Side-chain swaps in a nanobody against an LpdD-like protein

The target is an LpdD-like chaperone-like domain-containing protein.

Target sequence: MLFHIHIDTSLIGNDWVFLIRGGRAHIGAVVIAYAHGDKIHCKSLSVPGHREEQLATEMAIYAAHELKQTVTVIMGIHVDHATKQDIQEIIASVHHAMTQEIIRIKAG

Starting nanobody sequence: EVQLVESGGGLVQPGGSLRLSCAASGFTGLILYMSWVRQAPGKGLEWIGRIATFGYAEYNPSLKSLVTISRDNSKNTLYLQMNSLRAEDTATYYCARETLIPIPGTDIVEVVEYWGQGTTVTVSS

Here is the predicted structure of the unmutated complex.
Amino acid sequence: MLFHIHIDTSLIGNDWVFLIRGGRAHIGAVVIAYAHGDKIHCKSLSVPGHREEQLATEMAIYAAHELKQTVTVIMGIHVDHATKQDIQEIIASVHHAMTQEIIRIKAG
Amino acid sequence: EVQLVESGGGLVQPGGSLRLSCAASGFTGLILYMSWVRQAPGKGLEWIGRIATFGYAEYNPSLKSLVTISRDNSKNTLYLQMNSLRAEDTATYYCARETLIPIPGTDIVEVVEYWGQGTTVTVSS
């Protein structure tokens, strides 16, 4: 079965919302992050039994740092019987996809 | 303990090439960028370029044709390839790493920049 990470991107004013999904997705985590001074603030909420919180947090603080705006990341990624290698590939795919979105956003 | 250790510096003739390495150890948190910066004697810091977590590199436009930055994640090592070296490339070369570190018990994430001790390159005939 083909697995693909998909990011839907929306604006609320000047702030960004990223919906990141893959596989048989159900929402596993939501994170808001924003820059204040030279620090980034973030808060997360995760659905019990889901492990997306760390990856979602990383993506939110990365995007907030790069875009200098408030960012919300909503993440749902589920792959049945994922191996350790599958999880690493998912993480890399999410990083790549988010990087491409940030590049697109900065280009205009 | 966090360490960045540059190596590969030395004496090279004009027109020569050199590859610098930066070995990293002890890091936690999300790595944003790994960078090369140089300082010629008596001068300020000059940014050479940076590479993002997934191999995306950005360069100082004045140096772009002379340098290539790469990384080997399996060795946790950053590289700087320099070609067609000139006397003006004589400098101490530093690697740097920008990371995001969550502060436990808070909603705060710090942006932390770490620096190596540098490796000296001398371009002279």
């Amino acid at each position: 079965m083909l697995f693909h990470i998909h990011i839907d991107t929306s604006l609320i004013g000047n702030d960004w919302v990223f919906l990141i999904r893959g596989g048989r997705a159900h929402i596993g985590a939501v994170v808001i992050a924003y820059a204040h001074g030279d620090k980034i603030h973030c808060k997360s909420l995760s659905v019990p039994g889901h492990r997306e919180e760390q990856l979602a947090t990383e993506m939110a603080i990365y995007a907030a740092h790069e875009l200098k705006q408030t960012v919300t990341v909503i993440m749902g990624i589920h792959v049945d019987h994922a191996t350790k290698q599958d999880i690493q590939e998912i993480i890399a795919s999410v990083h790549h996809a988010m990087t491409q979105e940030i590049i697109r956003i900065k280009a205009g | 303990e966090v360490q960045l250790v540059e190596s590969g510096g030395g004496l090279v003739q004009p027109g020569g090439s050199l590859r610098l390495s930066c070995a990293a150890s002890g890091f936690t948190g999300l790595i944003l960028y790994m960078s090369w910066v140089r300082q010629a004697p008596g001068k300020g810091l000059e940014w050479i370029g940076r590479i993002a977590t997934f191999g995306y590199a950005e360069y100082n436009p004045s140096l772009k044709s002379l340098v290539t930055i790469s990384r080997d994640n399996s060795k946790n090592t950053l590289y700087l390839q320099m070609n067609s070296l000139r006397a003006e490339d004589t400098a101490t070369y530093y690697c740097a790493r920008e990371t995001l570190i969550p502060i436990p018990g808070t909603d705060i994430v710090e942006v932390v920049e770490y620096w190596g001790q540098g490796t000296t390159v001398t371009v002279s005939s």

All structures and outcomes here are computed, and none has been measured.

The first step is Leu30→Ile in the binder's CDR1 (numbering is sequential along each chain). Leu30 rests against target Glu58. Predicted affinity stays about level, so the starting design remains the parent sequence, the best so far and the basis for the next step. Ile30 meets the same glutamate, apparently indifferent to the shifted branch point.

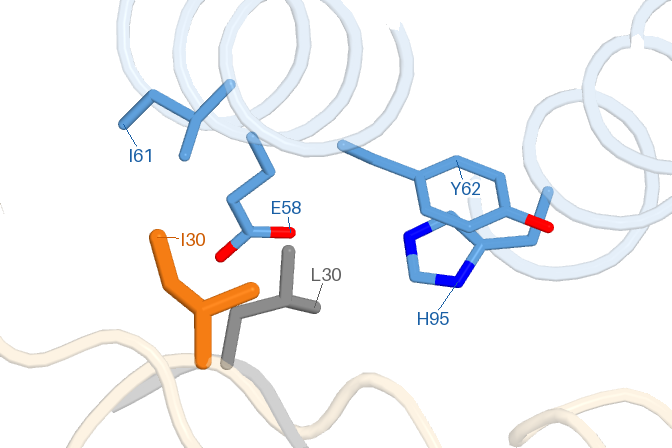
Leu30→Ile, with the old side chain in gray, the new one in orange, and target Glu58, Ile61, Tyr62 and His95 in blue. Here and below, any dashes link polar atoms that lie close in one sampled model; some don't hold up in repeat predictions, and the text doesn't count them.

Ile108→Leu changes a CDR3 residue that lies against Lys39 and His41 on a target strand. Computed binding goes down, and Ile108 stays. The variant cannot be placed reliably on the target. Isoleucine branches at its beta carbon and favors an extended backbone, which may suit a segment running beside a strand.

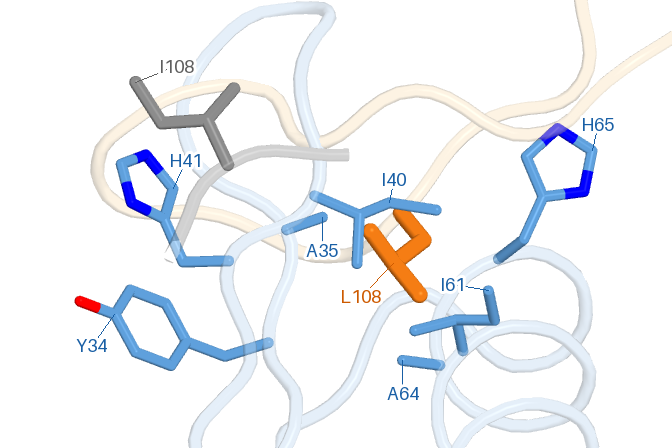
Ile108→Leu overlaid on the parent's pose, with target residues including Ile40 and His41.

Glu98→Ser + Val111→Tyr also falls in CDR3. Glu98 only grazes target His65, while Val111 contacts both His65 and Ile40. The pair is inferior by the score and is dropped. No dependable pose emerges. Tyrosine may be too large for the valine's place, but losing the glutamate could also matter.

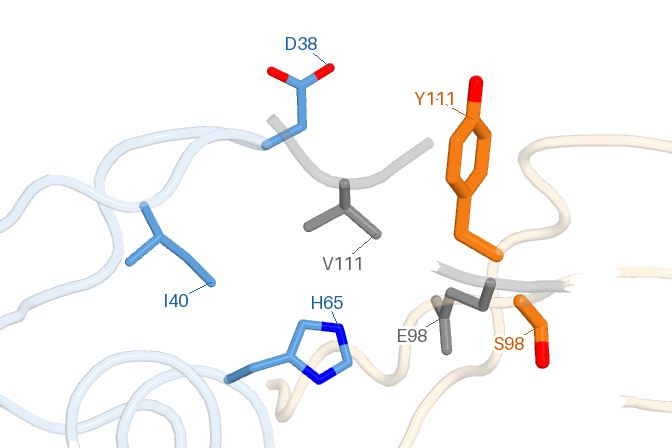
Glu98→Ser + Val111→Tyr overlaid on the parent's pose, with target Asp38, Ile40 and His65.

Tyr33→Arg replaces a CDR1 ring that touches target Glu66 and hydrogen-bonds to it. The swap is expected to reduce affinity and is not kept. Arginine might seem a natural partner for glutamate, yet the complex becomes uncertain. Perhaps a long, positively charged side chain is unwelcome with target Lys106 in the vicinity.

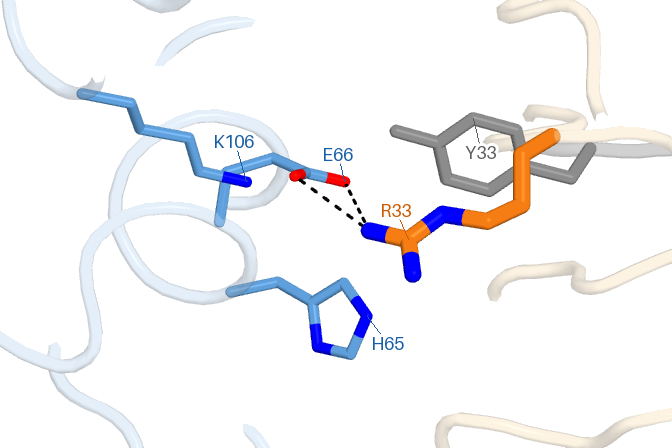
Tyr33→Arg with target His65, Glu66 and Lys106.

Leu100→Ala shortens a CDR3 side chain that presses on Ile61 in a target helix. Predicted affinity rises sharply, and this variant becomes the parent sequence. Ala100 hardly reaches Ile61, but binder Leu30 now contacts it. A plausible reading is that Leu100 crowds the interface, and trimming it lets neighboring residues settle against the helix.

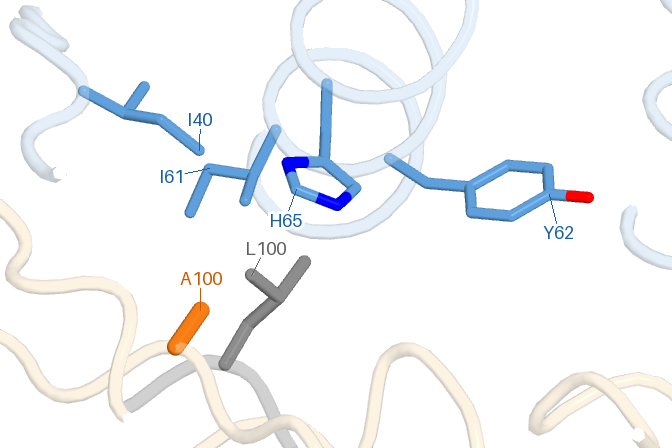
Leu100→Ala with target Ile40, Ile61, Tyr62 and His65.

Glu110→Val removes a CDR3 carboxylate that forms a salt bridge with target Lys39. Computed binding goes down steeply, so Glu110 is retained. Without a trustworthy pose the cause is unclear. The position may need a flexible, polar side chain more than it needs that particular bridge.

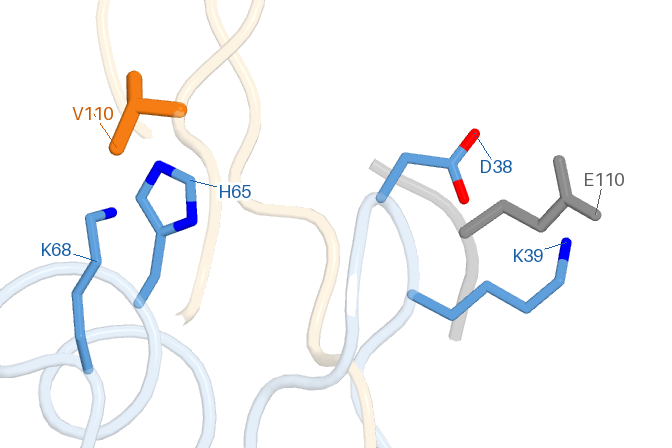
Glu110→Val overlaid on the parent's pose, with target Asp38, Lys39, His65 and Lys68.

The next step is Tyr56→Gln + Val109→His. In CDR2, Tyr56 leans on target Thr99. In CDR3, Val109 makes a backbone hydrogen bond with target Ile40 and touches both Ile40 and Ile61. The variant is far inferior by the score and is discarded. Its placement is unresolved. Polar histidine may sit poorly against those isoleucines, though the effects of the two swaps cannot be separated.

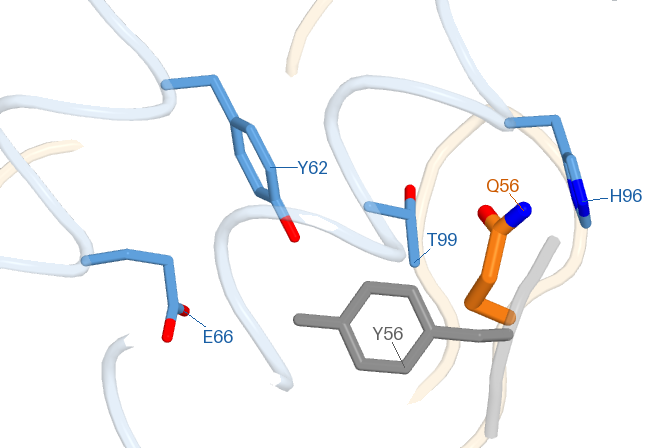
Tyr56→Gln overlaid on the parent's pose, with target Tyr62, Glu66, His96 and Thr99.

In Leu32→Val + Asp107→Phe, the CDR1 leucine contacts target His65, while the CDR3 aspartate pairs its backbone with target Cys42 and forms a salt bridge with Lys43. Predicted affinity falls a long way, and the parent sequence stands. Val32 still meets His65, and Phe107 keeps the backbone bond and lies against Lys43, but the charge pairing is gone. A bulky ring at a polar site could be responsible, as could valine's shorter reach.

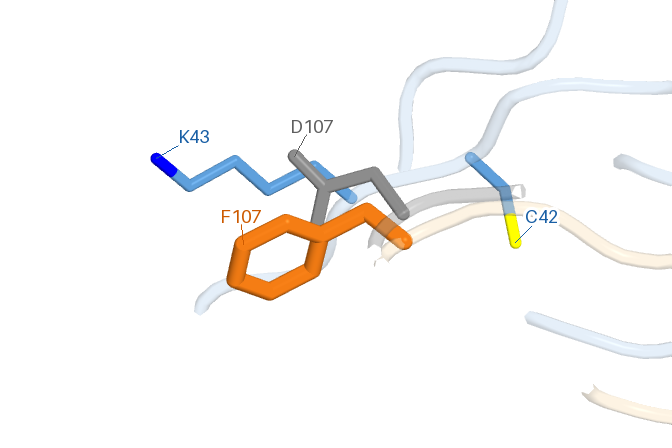
Asp107→Phe with target Cys42 and Lys43.

Leu30→Ile + Val109→Tyr alters two binder residues touching target Ile61, with Leu30 also against Glu58 and Val109 against Ile40. Computed binding goes up, and both swaps enter the parent sequence. Ile30 keeps the leucine's contacts. Tyr109 preserves the backbone bond to Ile40 and spans target Cys42 and Ile61, perhaps filling the space between strand and helix better. It is the likelier contributor, since Ile30 alone made little difference in the starting design. The gain comes even though binder Glu110 loses its bridge to target Lys39 and ends up near the like-charged Asp38.

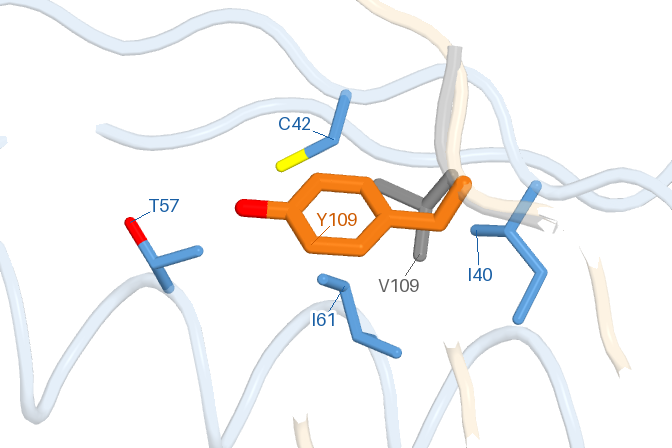
Val109→Tyr with target Ile40, Cys42, Thr57 and Ile61.

Tyr33→Leu puts an aliphatic side chain where the binder hydrogen-bonds to target Glu66. The two designs are about equal by the score, and Tyr33 remains. Leu33 makes only glancing contact with Glu66, which suggests that the tyrosine's hydrogen bond contributes little.

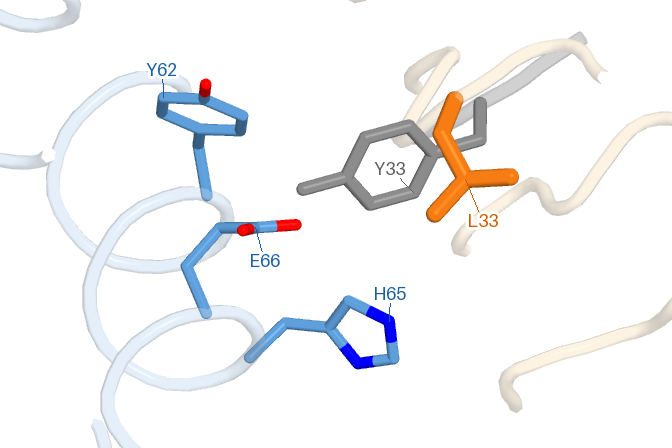
Tyr33→Leu with target Tyr62, His65 and Glu66.

Leu32→Tyr enlarges the binder residue lying on target His65. Predicted affinity falls, so the leucine stays. Tyr32 reaches target Ile61 and Tyr62 as well as His65, but binder Ala52 loses touch with Tyr62, and binder Phe54 with target Met59. The ring seems to win its own contacts at the expense of CDR2.

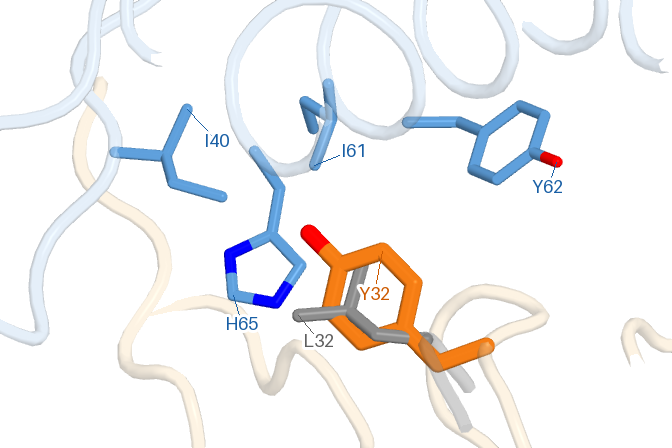
Leu32→Tyr with target Ile40, Ile61, Tyr62 and His65.

Ala52→His + Asp107→Asn changes a CDR2 residue next to target Tyr62 and neutralizes the partner of target Lys43. Computed binding is essentially unchanged, and neither swap is adopted. His52 hydrogen-bonds to Tyr62 and touches target Thr99, while Asn107 retains only the backbone bond to Cys42. Binder Phe54 trades target Met59 and Tyr62 for Ala92, and binder Tyr109 picks up target Thr57. Gains and losses may cancel, or the Lys43 salt bridge may matter little.

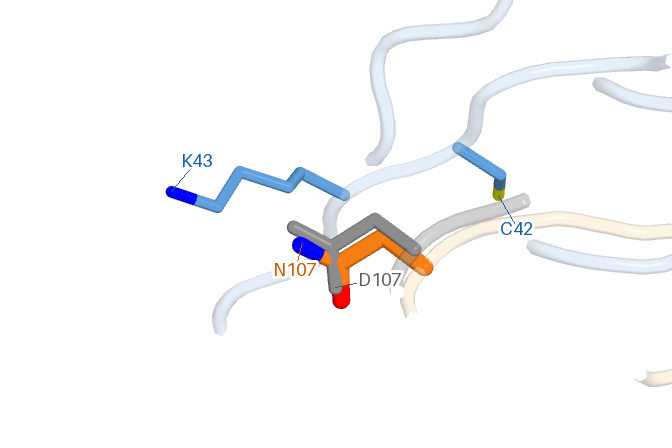
Asp107→Asn with target Cys42 and Lys43.

Phe54→Ala + Tyr56→Ile replaces two CDR2 rings. Phe54 sits against target Met59, Tyr62 and His95, and Tyr56 against target Thr99 and Ile103. Together the swaps are expected to enhance affinity, and both are carried forward. Ala54 now meets target His95 and His96, Ile56 meets His96, Thr99 and Gln100, and binder Thr53 gains His95. Smaller side chains may let the loop fit this helix more closely. That apparently outweighs the loss of binder Ile30's contact with Ile61, Ala52's with Tyr62, and Tyr33's hydrogen bond to Glu66.

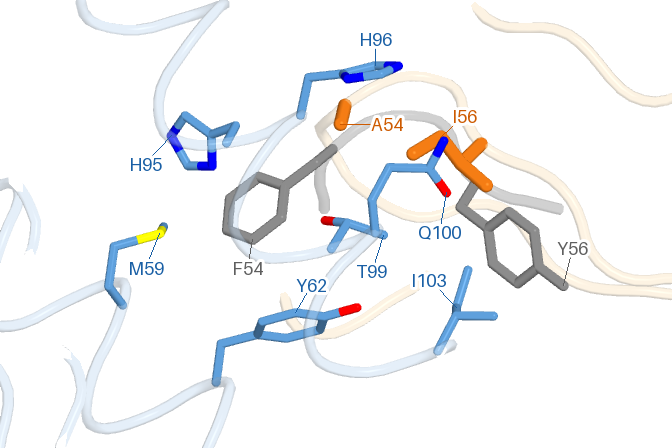
Phe54→Ala + Tyr56→Ile with target Met59, Tyr62, His95, His96, Thr99, Gln100 and Ile103.

Thr53→Tyr + Glu58→Tyr adds two rings to CDR2, where Thr53 contacts target His95 and the binder's own Glu58 just brushes target Ile103. The result is inferior by the score and is set aside. Tyr53 stays on His95 and Tyr58 makes fuller contact with Ile103, so the contacts do not explain the decline.

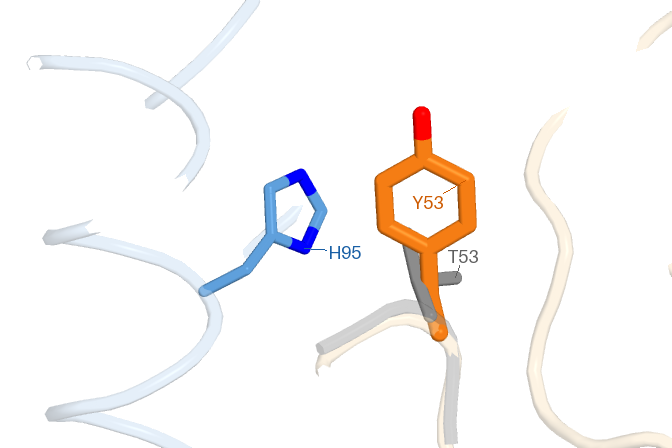
Thr53→Tyr with target His95.

Next comes Arg50→Lys + Tyr109→Trp. Binder Arg50 forms a salt bridge with target Glu66 while sitting near the like-charged Lys106, and Tyr109 lies across target Cys42 and Ile61. Predicted affinity holds roughly steady, leaving the parent sequence as it is. Lys50 reproduces both charge interactions. Trp109 keeps Ile61 and the backbone bond to Ile40 but gives up Cys42. Each swap probably preserves the chemistry that counts, a positive charge or a large ring.

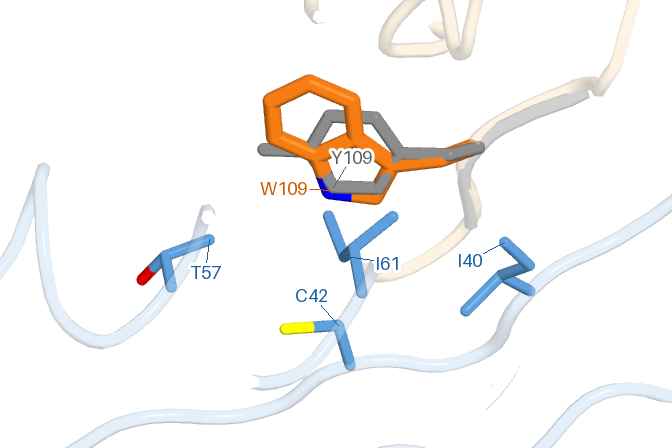
Tyr109→Trp with target Ile40, Cys42, Thr57 and Ile61.

Ile108→Val takes one carbon from the binder side chain resting on target Lys39 and His41. Computed binding scarcely moves, and Ile108 is kept. Valine holds both contacts. Its contrast with leucine supports the idea that beta branching matters more here than size.

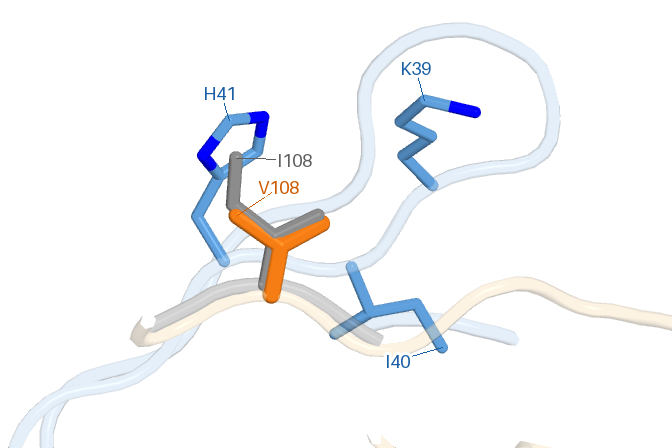
Ile108→Val with target Lys39, Ile40 and His41.

Tyr33→His + Thr53→Tyr involves CDR1 and CDR2. Tyr33 by now only skims target Glu66, and Thr53 touches target His95. The pair is superior by the score and joins the parent sequence. His33 hydrogen-bonds to Glu66 and nestles against it and target Tyr62, binder Leu32 also gains Tyr62, and Tyr53 stays on His95. The new contacts cluster around the compact histidine, hinting at a better fit there, but neither swap is tested alone.

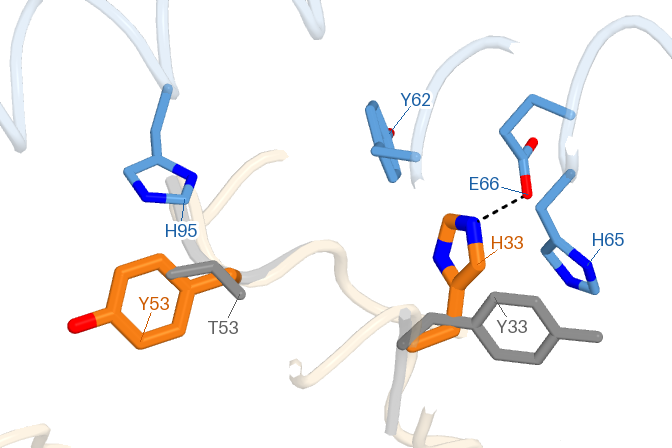
Tyr33→His + Thr53→Tyr with target Tyr62, His65, Glu66 and His95.

This variant is the best overall, with predicted affinity far above that of the start. It carries Leu30→Ile + Tyr33→His + Thr53→Tyr + Phe54→Ala + Tyr56→Ile + Leu100→Ala + Val109→Tyr, and its interface is modelled with confidence.

Final sequence: EVQLVESGGGLVQPGGSLRLSCAASGFTGIILHMSWVRQAPGKGLEWIGRIAYAGIAEYNPSLKSLVTISRDNSKNTLYLQMNSLRAEDTATYYCARETAIPIPGTDIYEVVEYWGQGTTVTVSS

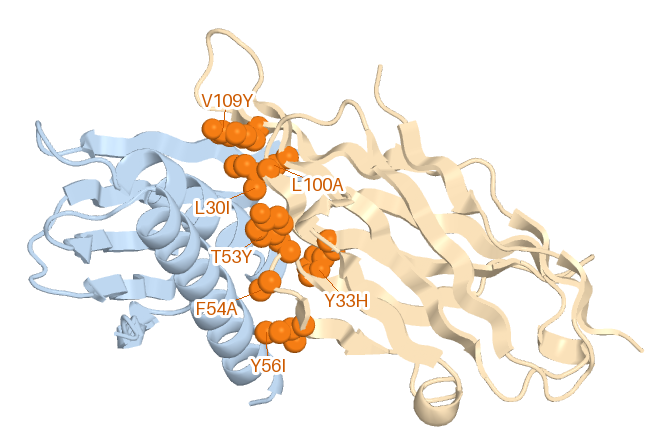
The whole final complex, with the target in pale blue, the binder in pale orange, and side chains that differ from the start as orange spheres.

The predictions favor a binder whose CDR3 runs along the target's strand, with binder positions 107, 109 and 111 making backbone hydrogen bonds to target Cys42, Ile40 and Asp38. That stretch does best with a small polar residue at 107, a beta-branched one at 108, a large aromatic at 109, glutamate at 110 and valine at 111. Binder position 100 is much better as alanine than as leucine.

Against the target's helices, the predictions favor leucine at binder position 32 for Tyr62 and His65, with histidine at 33 and a positive charge at 50 for Glu66. Binder Tyr53, Ala54 and Ile56 cover the target's His95 to Gln100 stretch. Swaps to avoid are tyrosine at 32, arginine at 33, leucine at 108 and valine at 110, while phenylalanine at 107, histidine at 109 and tyrosine at 111 are suspect only as members of pairs. On this surface, a smaller side chain that lets a loop settle is often predicted to serve better than a larger one with more contacts of its own.